# Editing an antibody Fv against a Rhodobacterales ABM domain

The target is an ABM domain-containing protein from Rhodobacterales, and the sequence may cover just one domain of it. The binder is an antibody Fv with a heavy chain (HC) and a light chain (LC), each numbered sequentially. All structures and binding effects here come from prediction, not measurement.

Target: MIIRIFQVTVHEGKEDEFRDFFLDTALPLMKRQDGLVSITPGLPRPESPQDFTMVMVWTDLGALRAFAGEDWRHAHIHADEANLVKARRLSHYELAESAS

Starting design: VH: EVQLQESGPSLVKPSQTLSLTCSVTGDSITSYIWSWIRKFPGNKLEYMGYIFLDGGTLYHPSLKSRISITRDTSKNQYYLQLNSVTTEDTATYYCARIPGTYWGQGTSVTVSS VL: DIVLTQSPATLSVTPGDSVSLSCRASQSVGLLLHWYQQKSHESPRLLIKYASIRASGIPSRFSGSGSGTDFTLSINSVETEDFGMYFCQQSYSTIYTFGGGTKLEIK

Predicted complex (target, then binder):
């Protein structure tokens, strides 16, 4: 299983608008994806009020490539959200063990 | 400012197809998730289904065999079709953007012979 | 479907009273629980999103709390314009659901 971590810092003052997009548009869209085992959206804490994360677990690389395309290692930003995002990071890991 | 407006018939005969249009201004329908919601007599609200940014749809399981939600991106409109209606489909029908900040005014539909 | 159970079904109060409305989910919905007001002949109006965040333009006398399965909408010092129906709605599951509603009426 593949862990995929999406991290984003939004522009100052765009936190509320991005939160609404993140929880009401991005999250429901992600939940429809075949091969998504789990998805955990993270909202900002006071220490980093502009930072959001989405931690995902995918069944395998094939499922991830079906979602993200052959260029799955790079995050893609829709034009509509480009004015909200200051910086982004995307990382991938092999799942070593899962405990709930 | 985002505005939604339902249009369509207020009276439909049993066994026929209910067809409604939601006209959207102020946003592109390819930027959000858009829904159809109905309110039954007795104040029960039900999500009927959604159309996603990519044109994919999701329907309430109880309606899956007779519902269709489609869109025309050039007109910035999305549509509800509900086949084989009965008197139990009598309701006020709303279109709404997810999240539920923006709603149409609602259209009352009566299913009666 | 996730069932949302609202209580009480009807709440009769005098303007100036403070009230709490309950919404219980049949399984955890995290923070993805929202509150709406609907007056006669109007569309639903979003009051509280994500359990505790007031929607834009909503008076501060409205507040929300809770997470998981138990949620509360509080109205501090009810005004005459507050009478009507109140619904909770979850956006956690694939199919969103509404509670059965609470009618807030004048005593």
């Amino acid at each position: 299983m593949i862990i995929r971590i999406f991290q984003v810092t939004v522009h100052e003052g765009k936190e509320d608008e991005f939160r609404d997009f993140f929880l009401d548009t991005a999250l429901p869209l992600m939940k429809r994806q075949d091969g998504l085992v789990s998805i955990t959206p993270g909202l900002p804490r006071p220490e980093s009020p502009q930072d959001f994360t989405m931690v995902m677990v995918w069944t395998d690389l094939g499922a991830l490539r079906a979602f993200a395309g052959e260029d799955w290692r790079h995050a893609h930003i829709h034009a509509d959200e480009a004015n909200l995002v200051k910086a982004r990071r995307l990382s991938h890991y092999e799942l070593a063990e899962s405990a709930s | 400012e985002v505005q939604l407006q339902e249009s369509g018939p207020s009276l439909v005969k049993p066994s026929q197809t209910l067809s409604l249009t939601c006209s959207v201004t102020g946003d592109s329908i390819t930027s959000y998730i858009w829904s159809w919601i109905r309110k039954f007599p007795g104040n029960k609200l039900e999500y009927m289904g959604y159309i996603f940014l990519d044109g994919g749809t999701l329907y309430h399981p109880s309606l899956k065999s007779r519902i269709s939600i489609t869109r025309d991106t050039s007109k910035n409109q999305y549509y509800l079709q509900l086949n084989s209606v009965t008197t139990e489909d009598t309701a006020t029908y709303y279109c709404a953007r997810i999240p539920g900040t923006y709603w149409g005014q609602g259209t009352s539909v009566t299913v009666s012979s | 479907d996730i069932v949302l159970t609202q209580s009480p079904a009807t709440l009769s109060v005098t303007p100036g009273d403070s009230v709490s409305l309950s919404c219980r989910a049949s399984q955890s919905v995290g923070l993805l629980l929202h509150w709406y007001q609907q007056k006669s002949h109007e569309s639903p109006r979003l009051l509280i999103k994500y359990a505790s965040i007031r929607a834009s333009g909503i008076p501060s006398r409205f507040s929300g709390s809770g997470s998981g399965t138990d949620f509360t909408l509080s109205i501090n010092s009810v005004e005459t314009e507050d009478f009507g129906m109140y619904f909770c709605q979850q956006s956690y599951s694939t199919i969103y659901t509404f509670g059965g509603g609470t009618k807030l009426e004048i005593k």

The starting design sits against a helical stretch of the target. HC Ile33, Phe52 and Leu53 cover the patch formed by target Thr25, Pro28, Leu29 and Arg32, and HC Ile98 and Pro99 rest against target Asp24. LC Leu32, Tyr50 and Ile53 lie along target Arg19 and Leu23. Salt bridges join HC Asp54 to target Arg32 and LC Lys49 to target Asp20. This design is the first lead.

## 1. HC F52W

The HC F52W variant is predicted to bind less tightly than the current lead. In CDR-H2, Phe52 lies against target Pro28, Leu29 and Arg32. Tryptophan keeps Leu29 and Arg32 but loses Pro28, which suggests that the larger ring fits this patch less well. Phe52 stays.

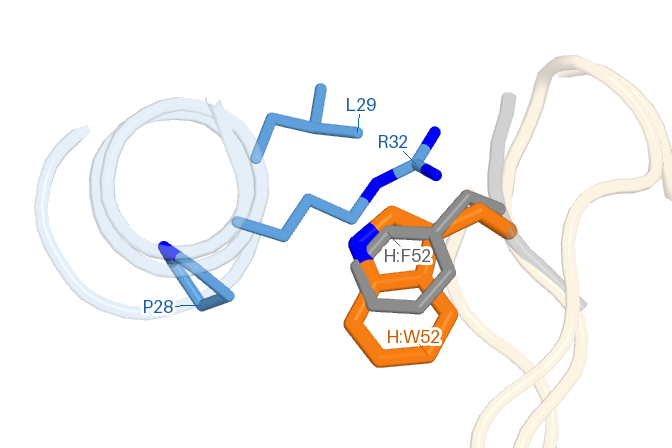
HC F52W beside target Pro28, Leu29 and Arg32, with the old side chain in gray, the new one in orange and target residues in blue. Only one of the repeated predictions is pictured each time, with dashes for its possible hydrogen bonds; the description keeps to bonds found in a majority of the models.

## 2. LC L32K

For LC L32K, predicted binding is much lower. Leu32 in CDR-L1 makes a hydrophobic contact with target Leu23, and with lysine the complex cannot be placed reliably. A charge is probably unwelcome against that nonpolar side chain.

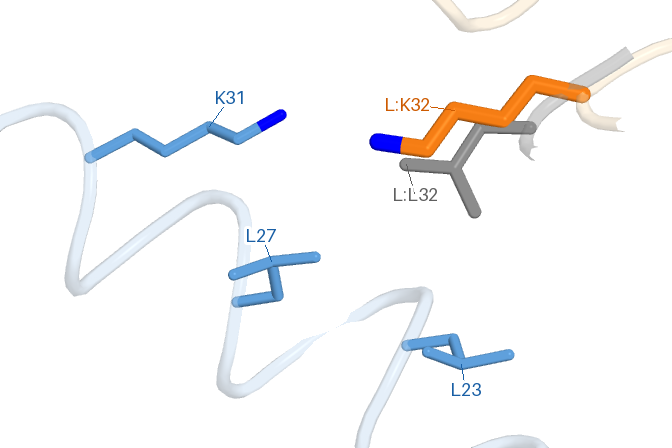
LC L32K with target Leu23, Leu27 and Lys31.

## 3. HC S31N

Once HC S31N is made, the binder is expected to grip about as tightly as the current lead. Ser31 in CDR-H1 hydrogen-bonds to target Asp80, whereas asparagine only grazes Asp80 and Thr25. That bond seems to contribute little, and the edit is not kept.

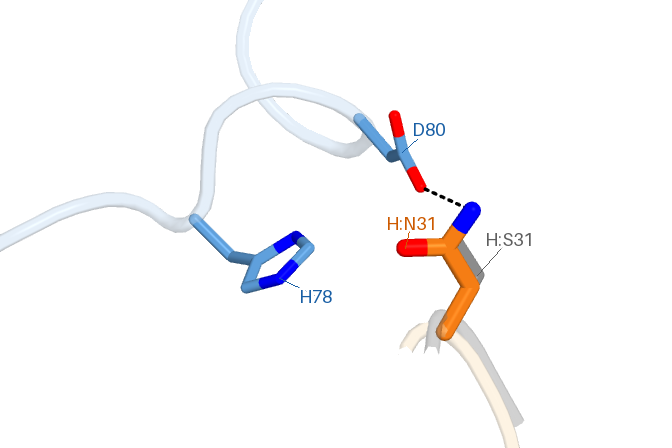
HC S31N near target His78 and Asp80.

## 4. HC I33Y

With HC I33Y, the modelled interaction is severely undermined. Ile33 in CDR-H1 nestles against target Thr25 and Pro28, while the tyrosine variant has no dependable binding arrangement. There may be too little room for a long, rigid ring.

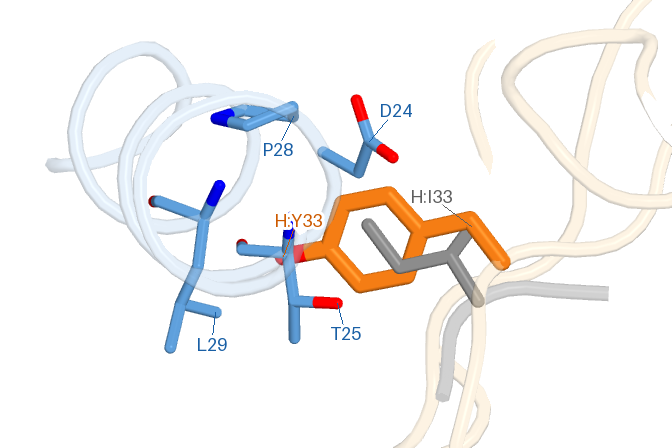
HC I33Y with target Asp24, Thr25, Pro28 and Leu29.

## 5. LC Y50I

After LC Y50I, predicted affinity holds. Tyr50 in CDR-L2 lies against target Arg19 and Leu23 and hydrogen-bonds to Asp24. Isoleucine gives up the bond but retains the packing, which appears sufficient in this design. With no gain, Tyr50 stays.

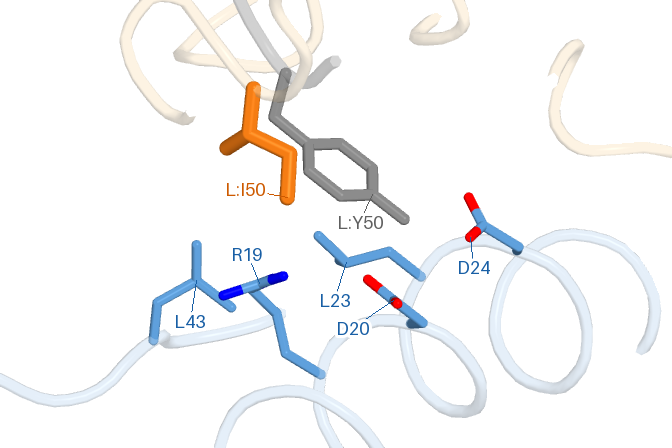
LC Y50I among target Arg19, Asp20, Leu23, Asp24 and Leu43.

## 6. HC F52Q

The HC F52Q variant is predicted to bind far less tightly than the current lead. The phenyl ring that covers target Pro28, Leu29 and Arg32 becomes a polar amide, and no trustworthy complex emerges. Together with the tryptophan result, this suggests the site needs both nonpolar surface and a particular size.

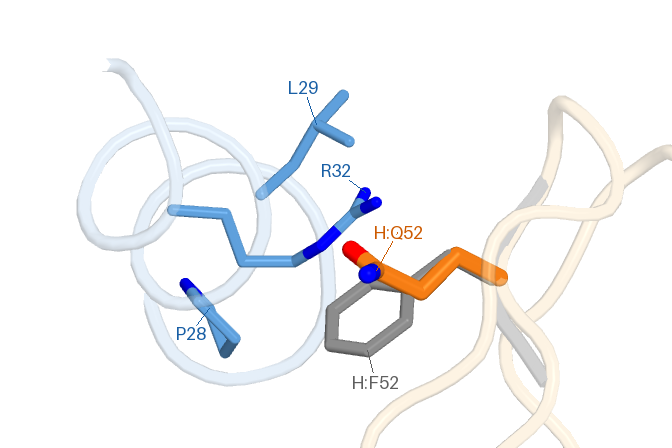
HC F52Q laid onto the earlier design's pose, with target Pro28, Leu29 and Arg32.

## 7. HC G56R

For HC G56R, computed binding is lower. Gly56 in CDR-H2 only brushes target Arg32. Arginine presses against it, bringing positive charges together, and the repulsion probably outweighs the added contact.

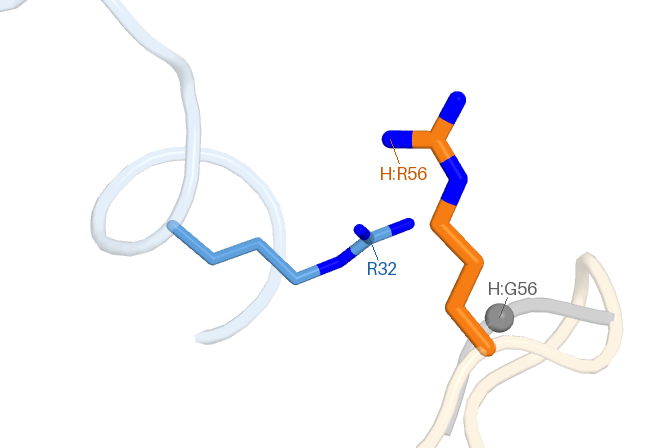
HC G56R next to target Arg32.

## 8. HC P99Y

Once HC P99Y is made, the binder is expected to grip more loosely than the current lead. Pro99 in CDR-H3 rests against target Asp24. Tyrosine reaches Asp20 and Phe21 as well and hydrogen-bonds to the backbone of target Glu17. These added contacts do not explain the loss, though fitting in the ring may strain the loop.

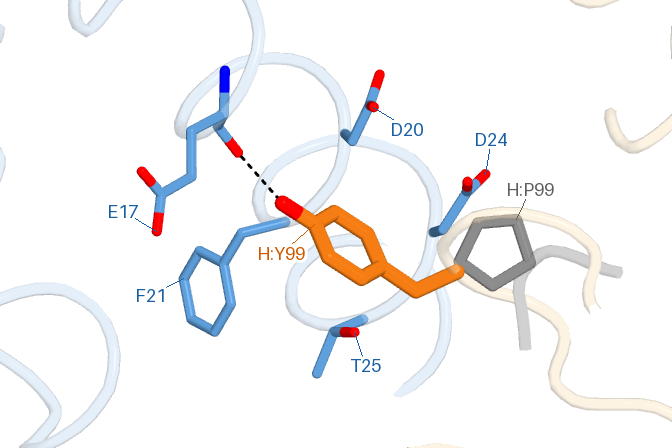
HC P99Y with target Glu17, Asp20, Phe21, Asp24 and Thr25.

## 9. LC I53Y

With LC I53Y, the modelled interaction is reinforced. Both residues at this CDR-L2 position lie against target Arg19, but a flat aromatic ring may suit arginine better. Nearby, LC Tyr50 gains a hydrogen bond to target Asp20, and the framework residue LC Lys49 no longer sits close to the like-charged Arg19. Any of these changes could contribute. This variant becomes the current lead.

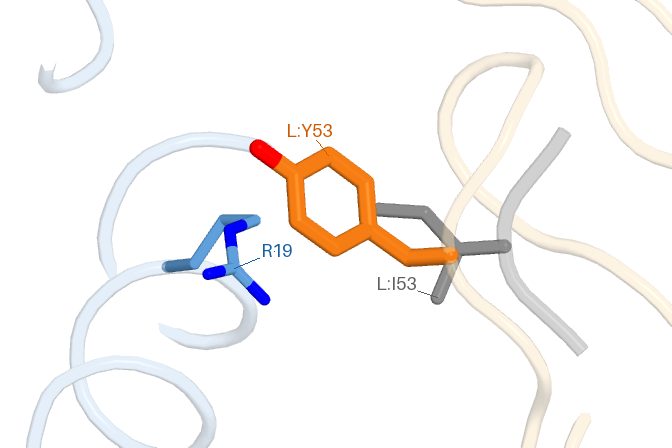
LC I53Y beside target Arg19.

## 10. LC L32W

As a result of LC L32W, predicted affinity falls sharply. Tryptophan keeps leucine's contact with target Leu23 and adds Leu27, while HC Ile33 picks up contact with target Thr25. However, LC Tyr50 loses its packing against target Arg19 and Asp24 and its hydrogen bond to Asp20. The bulky ring seems to disturb its neighbour, so this position appears sensitive to size as well as charge.

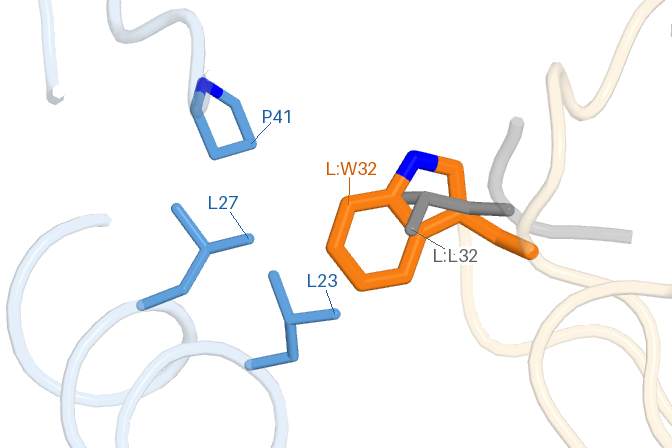
LC L32W with target Leu23, Leu27 and Pro41.

## 11. HC P99G

The HC P99G variant is predicted to bind about as tightly as the current lead. Glycine retains only a trace of proline's contact with target Asp24. LC Tyr50 also stops packing against Asp24, but LC Lys49 forms a salt bridge to it, which may compensate. Position 99 seems to tolerate shrinking better than growing, and proline stays.

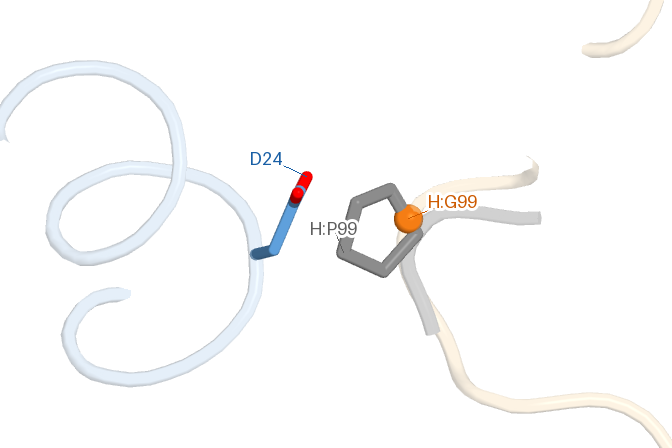
HC P99G near target Asp24.

## 12. HC D54L

For HC D54L, computed binding is much lower. Leucine cannot make the salt bridge that Asp54 in CDR-H2 forms with target Arg32, and the binder's placement becomes uncertain. The charge pair probably anchors this end of the interface.

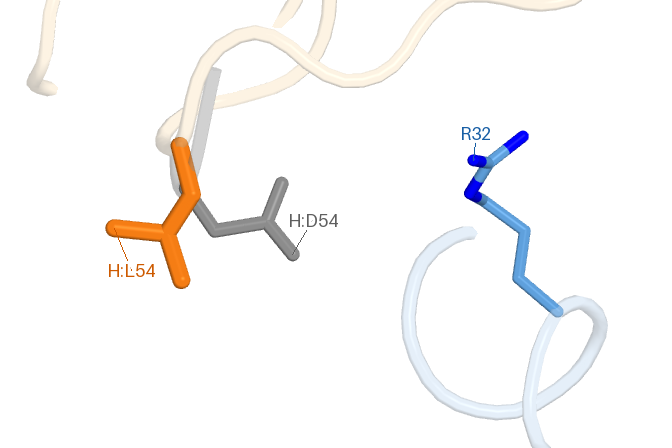
HC D54L beside target Arg32.

## 13. HC T57S

Once HC T57S is made, the expected grip is about the same as the current lead's. Threonine and serine at this CDR-H2 position both have only marginal contact with target Arg32, so the lost methyl group probably does little there. The edit is set aside.

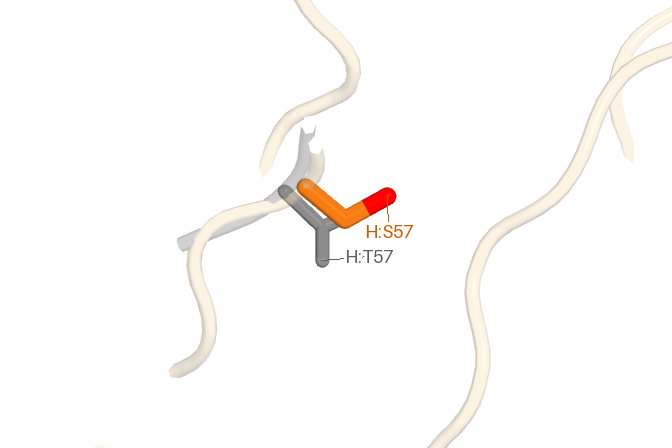
HC T57S, with no target residue close enough to be drawn.

## 14. HC I98L

HC I98L leaves the modelled interaction essentially undisturbed. Ile98 in CDR-H3 sits against target Asp24, and leucine makes only glancing contact. A hydrocarbon offers little to an acidic residue, which may be why the looser fit goes unpenalized. Ile98 stays.

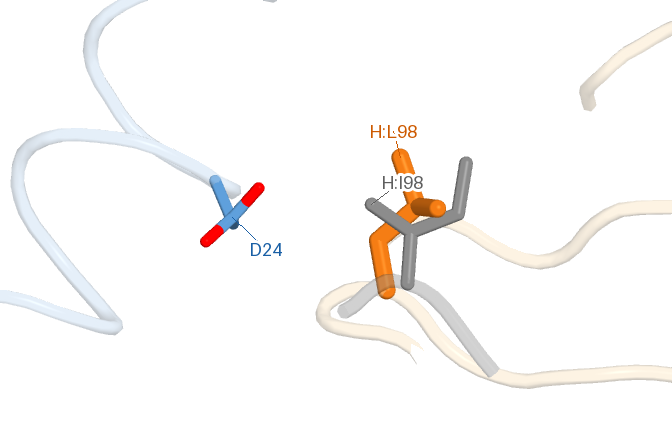
HC I98L near target Asp24.

## 15. LC Y50L

As a result of LC Y50L, predicted affinity drops steeply. In the current lead, Tyr50 lies against target Arg19, Leu23 and Asp24 and hydrogen-bonds to both Asp20 and Asp24. Leucine keeps only the packing with Arg19 and Leu23.

Isoleucine kept those same contacts without penalty, but before LC I53Y was present. The tyrosine may matter more now that it also bonds to Asp20, or leucine's shape may fit worse. These variants cannot separate the two explanations.

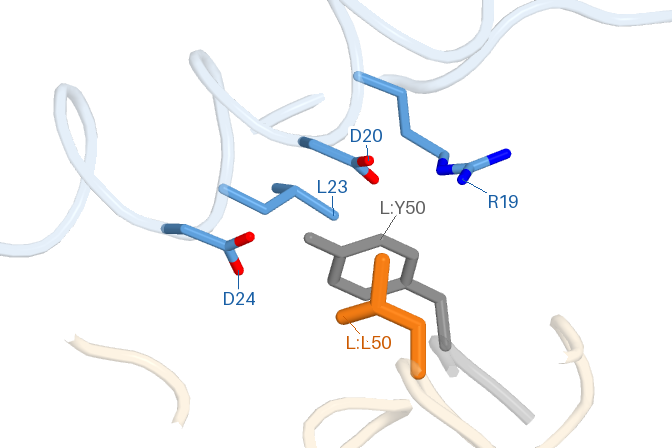
LC Y50L among target Arg19, Asp20, Leu23 and Asp24.

## 16. HC G100R

The HC G100R variant is predicted to bind more tightly than the current lead. Gly100 in CDR-H3 has no lasting contact with the target, whereas arginine forms a salt bridge with target Asp24. The gain likely comes from giving this acid an oppositely charged partner, in contrast to the arginine at HC position 56, which faces another arginine. The edit is carried forward in the new lead.

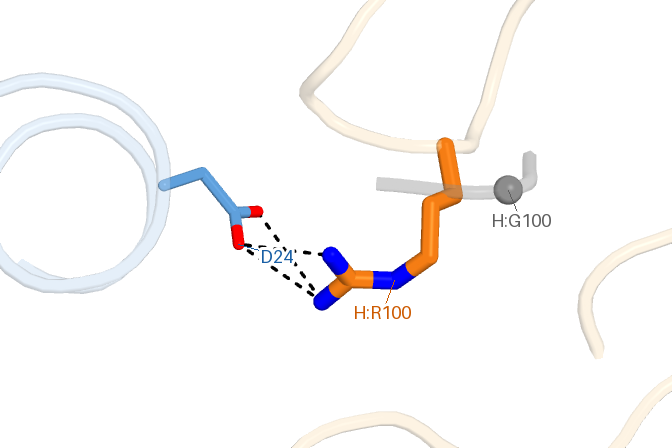
HC G100R with target Asp24.

## 17. HC S31A

For HC S31A, computed binding is steady. In the current lead, Ser31 no longer holds its starting hydrogen bond to target Asp80 or any other persistent contact, and alanine makes none either. As with asparagine, the position appears peripheral, and serine stays.

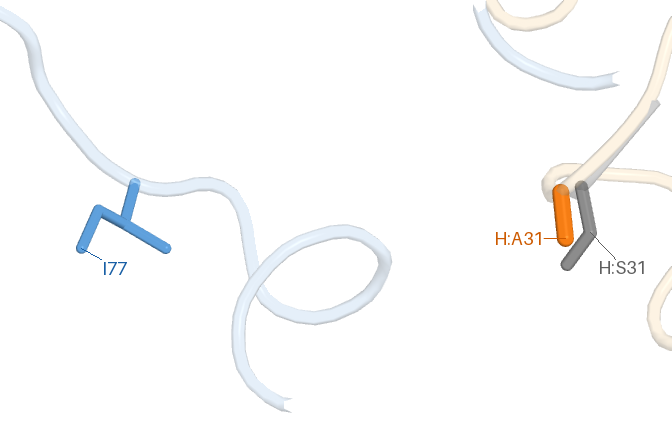
HC S31A near target Ile77.

## The final design

The best design carries LC I53Y and HC G100R. It is predicted to bind far more tightly than the starting design, and its interface is modelled with confidence.

Final design: VH: EVQLQESGPSLVKPSQTLSLTCSVTGDSITSYIWSWIRKFPGNKLEYMGYIFLDGGTLYHPSLKSRISITRDTSKNQYYLQLNSVTTEDTATYYCARIPRTYWGQGTSVTVSS VL: DIVLTQSPATLSVTPGDSVSLSCRASQSVGLLLHWYQQKSHESPRLLIKYASYRASGIPSRFSGSGSGTDFTLSINSVETEDFGMYFCQQSYSTIYTFGGGTKLEIK

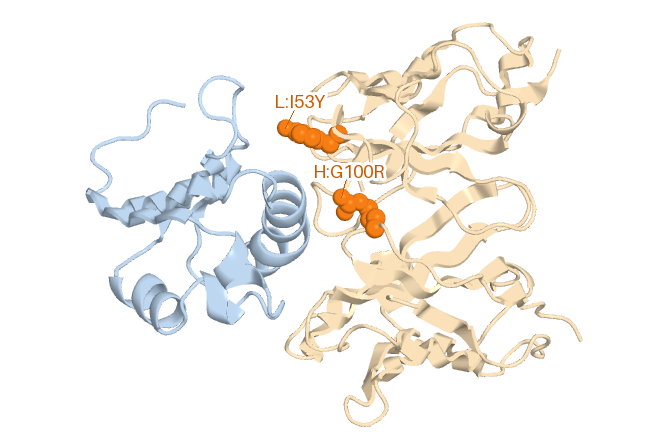
The whole final complex, with the target in pale blue, the binder in pale orange and the side chains that differ from the start as orange spheres.

## What this target wants

The predictions favor closely fitted nonpolar side chains over the target's hydrophobic residues: HC Phe52 against Pro28 and Leu29, HC Ile33 against Pro28, and LC Leu32 against Leu23. Every larger or more polar replacement tried at these positions lowers predicted binding.

They also favor complementary partners for the target's charged residues. HC Asp54 pairs with Arg32 and HC Arg100 with Asp24, while LC Lys49, which no edit tests, bridges to Asp16 and Asp20 in the final design. Tyrosine is preferred at LC position 53, against target Arg19. In that setting LC Tyr50 is worth keeping, since it combines packing with hydrogen bonds to target Asp20 and Asp24.

HC positions 31, 57 and 98 accept the modest edits tried, and position 99 accepts glycine, all without predicted gain. The predictions argue against a positive charge beside target Arg32, against removing that residue's acidic partner, and against bulky rings at HC 33, HC 99 or LC 32. At the last two, the ring reaches more of the target and predicted binding still falls.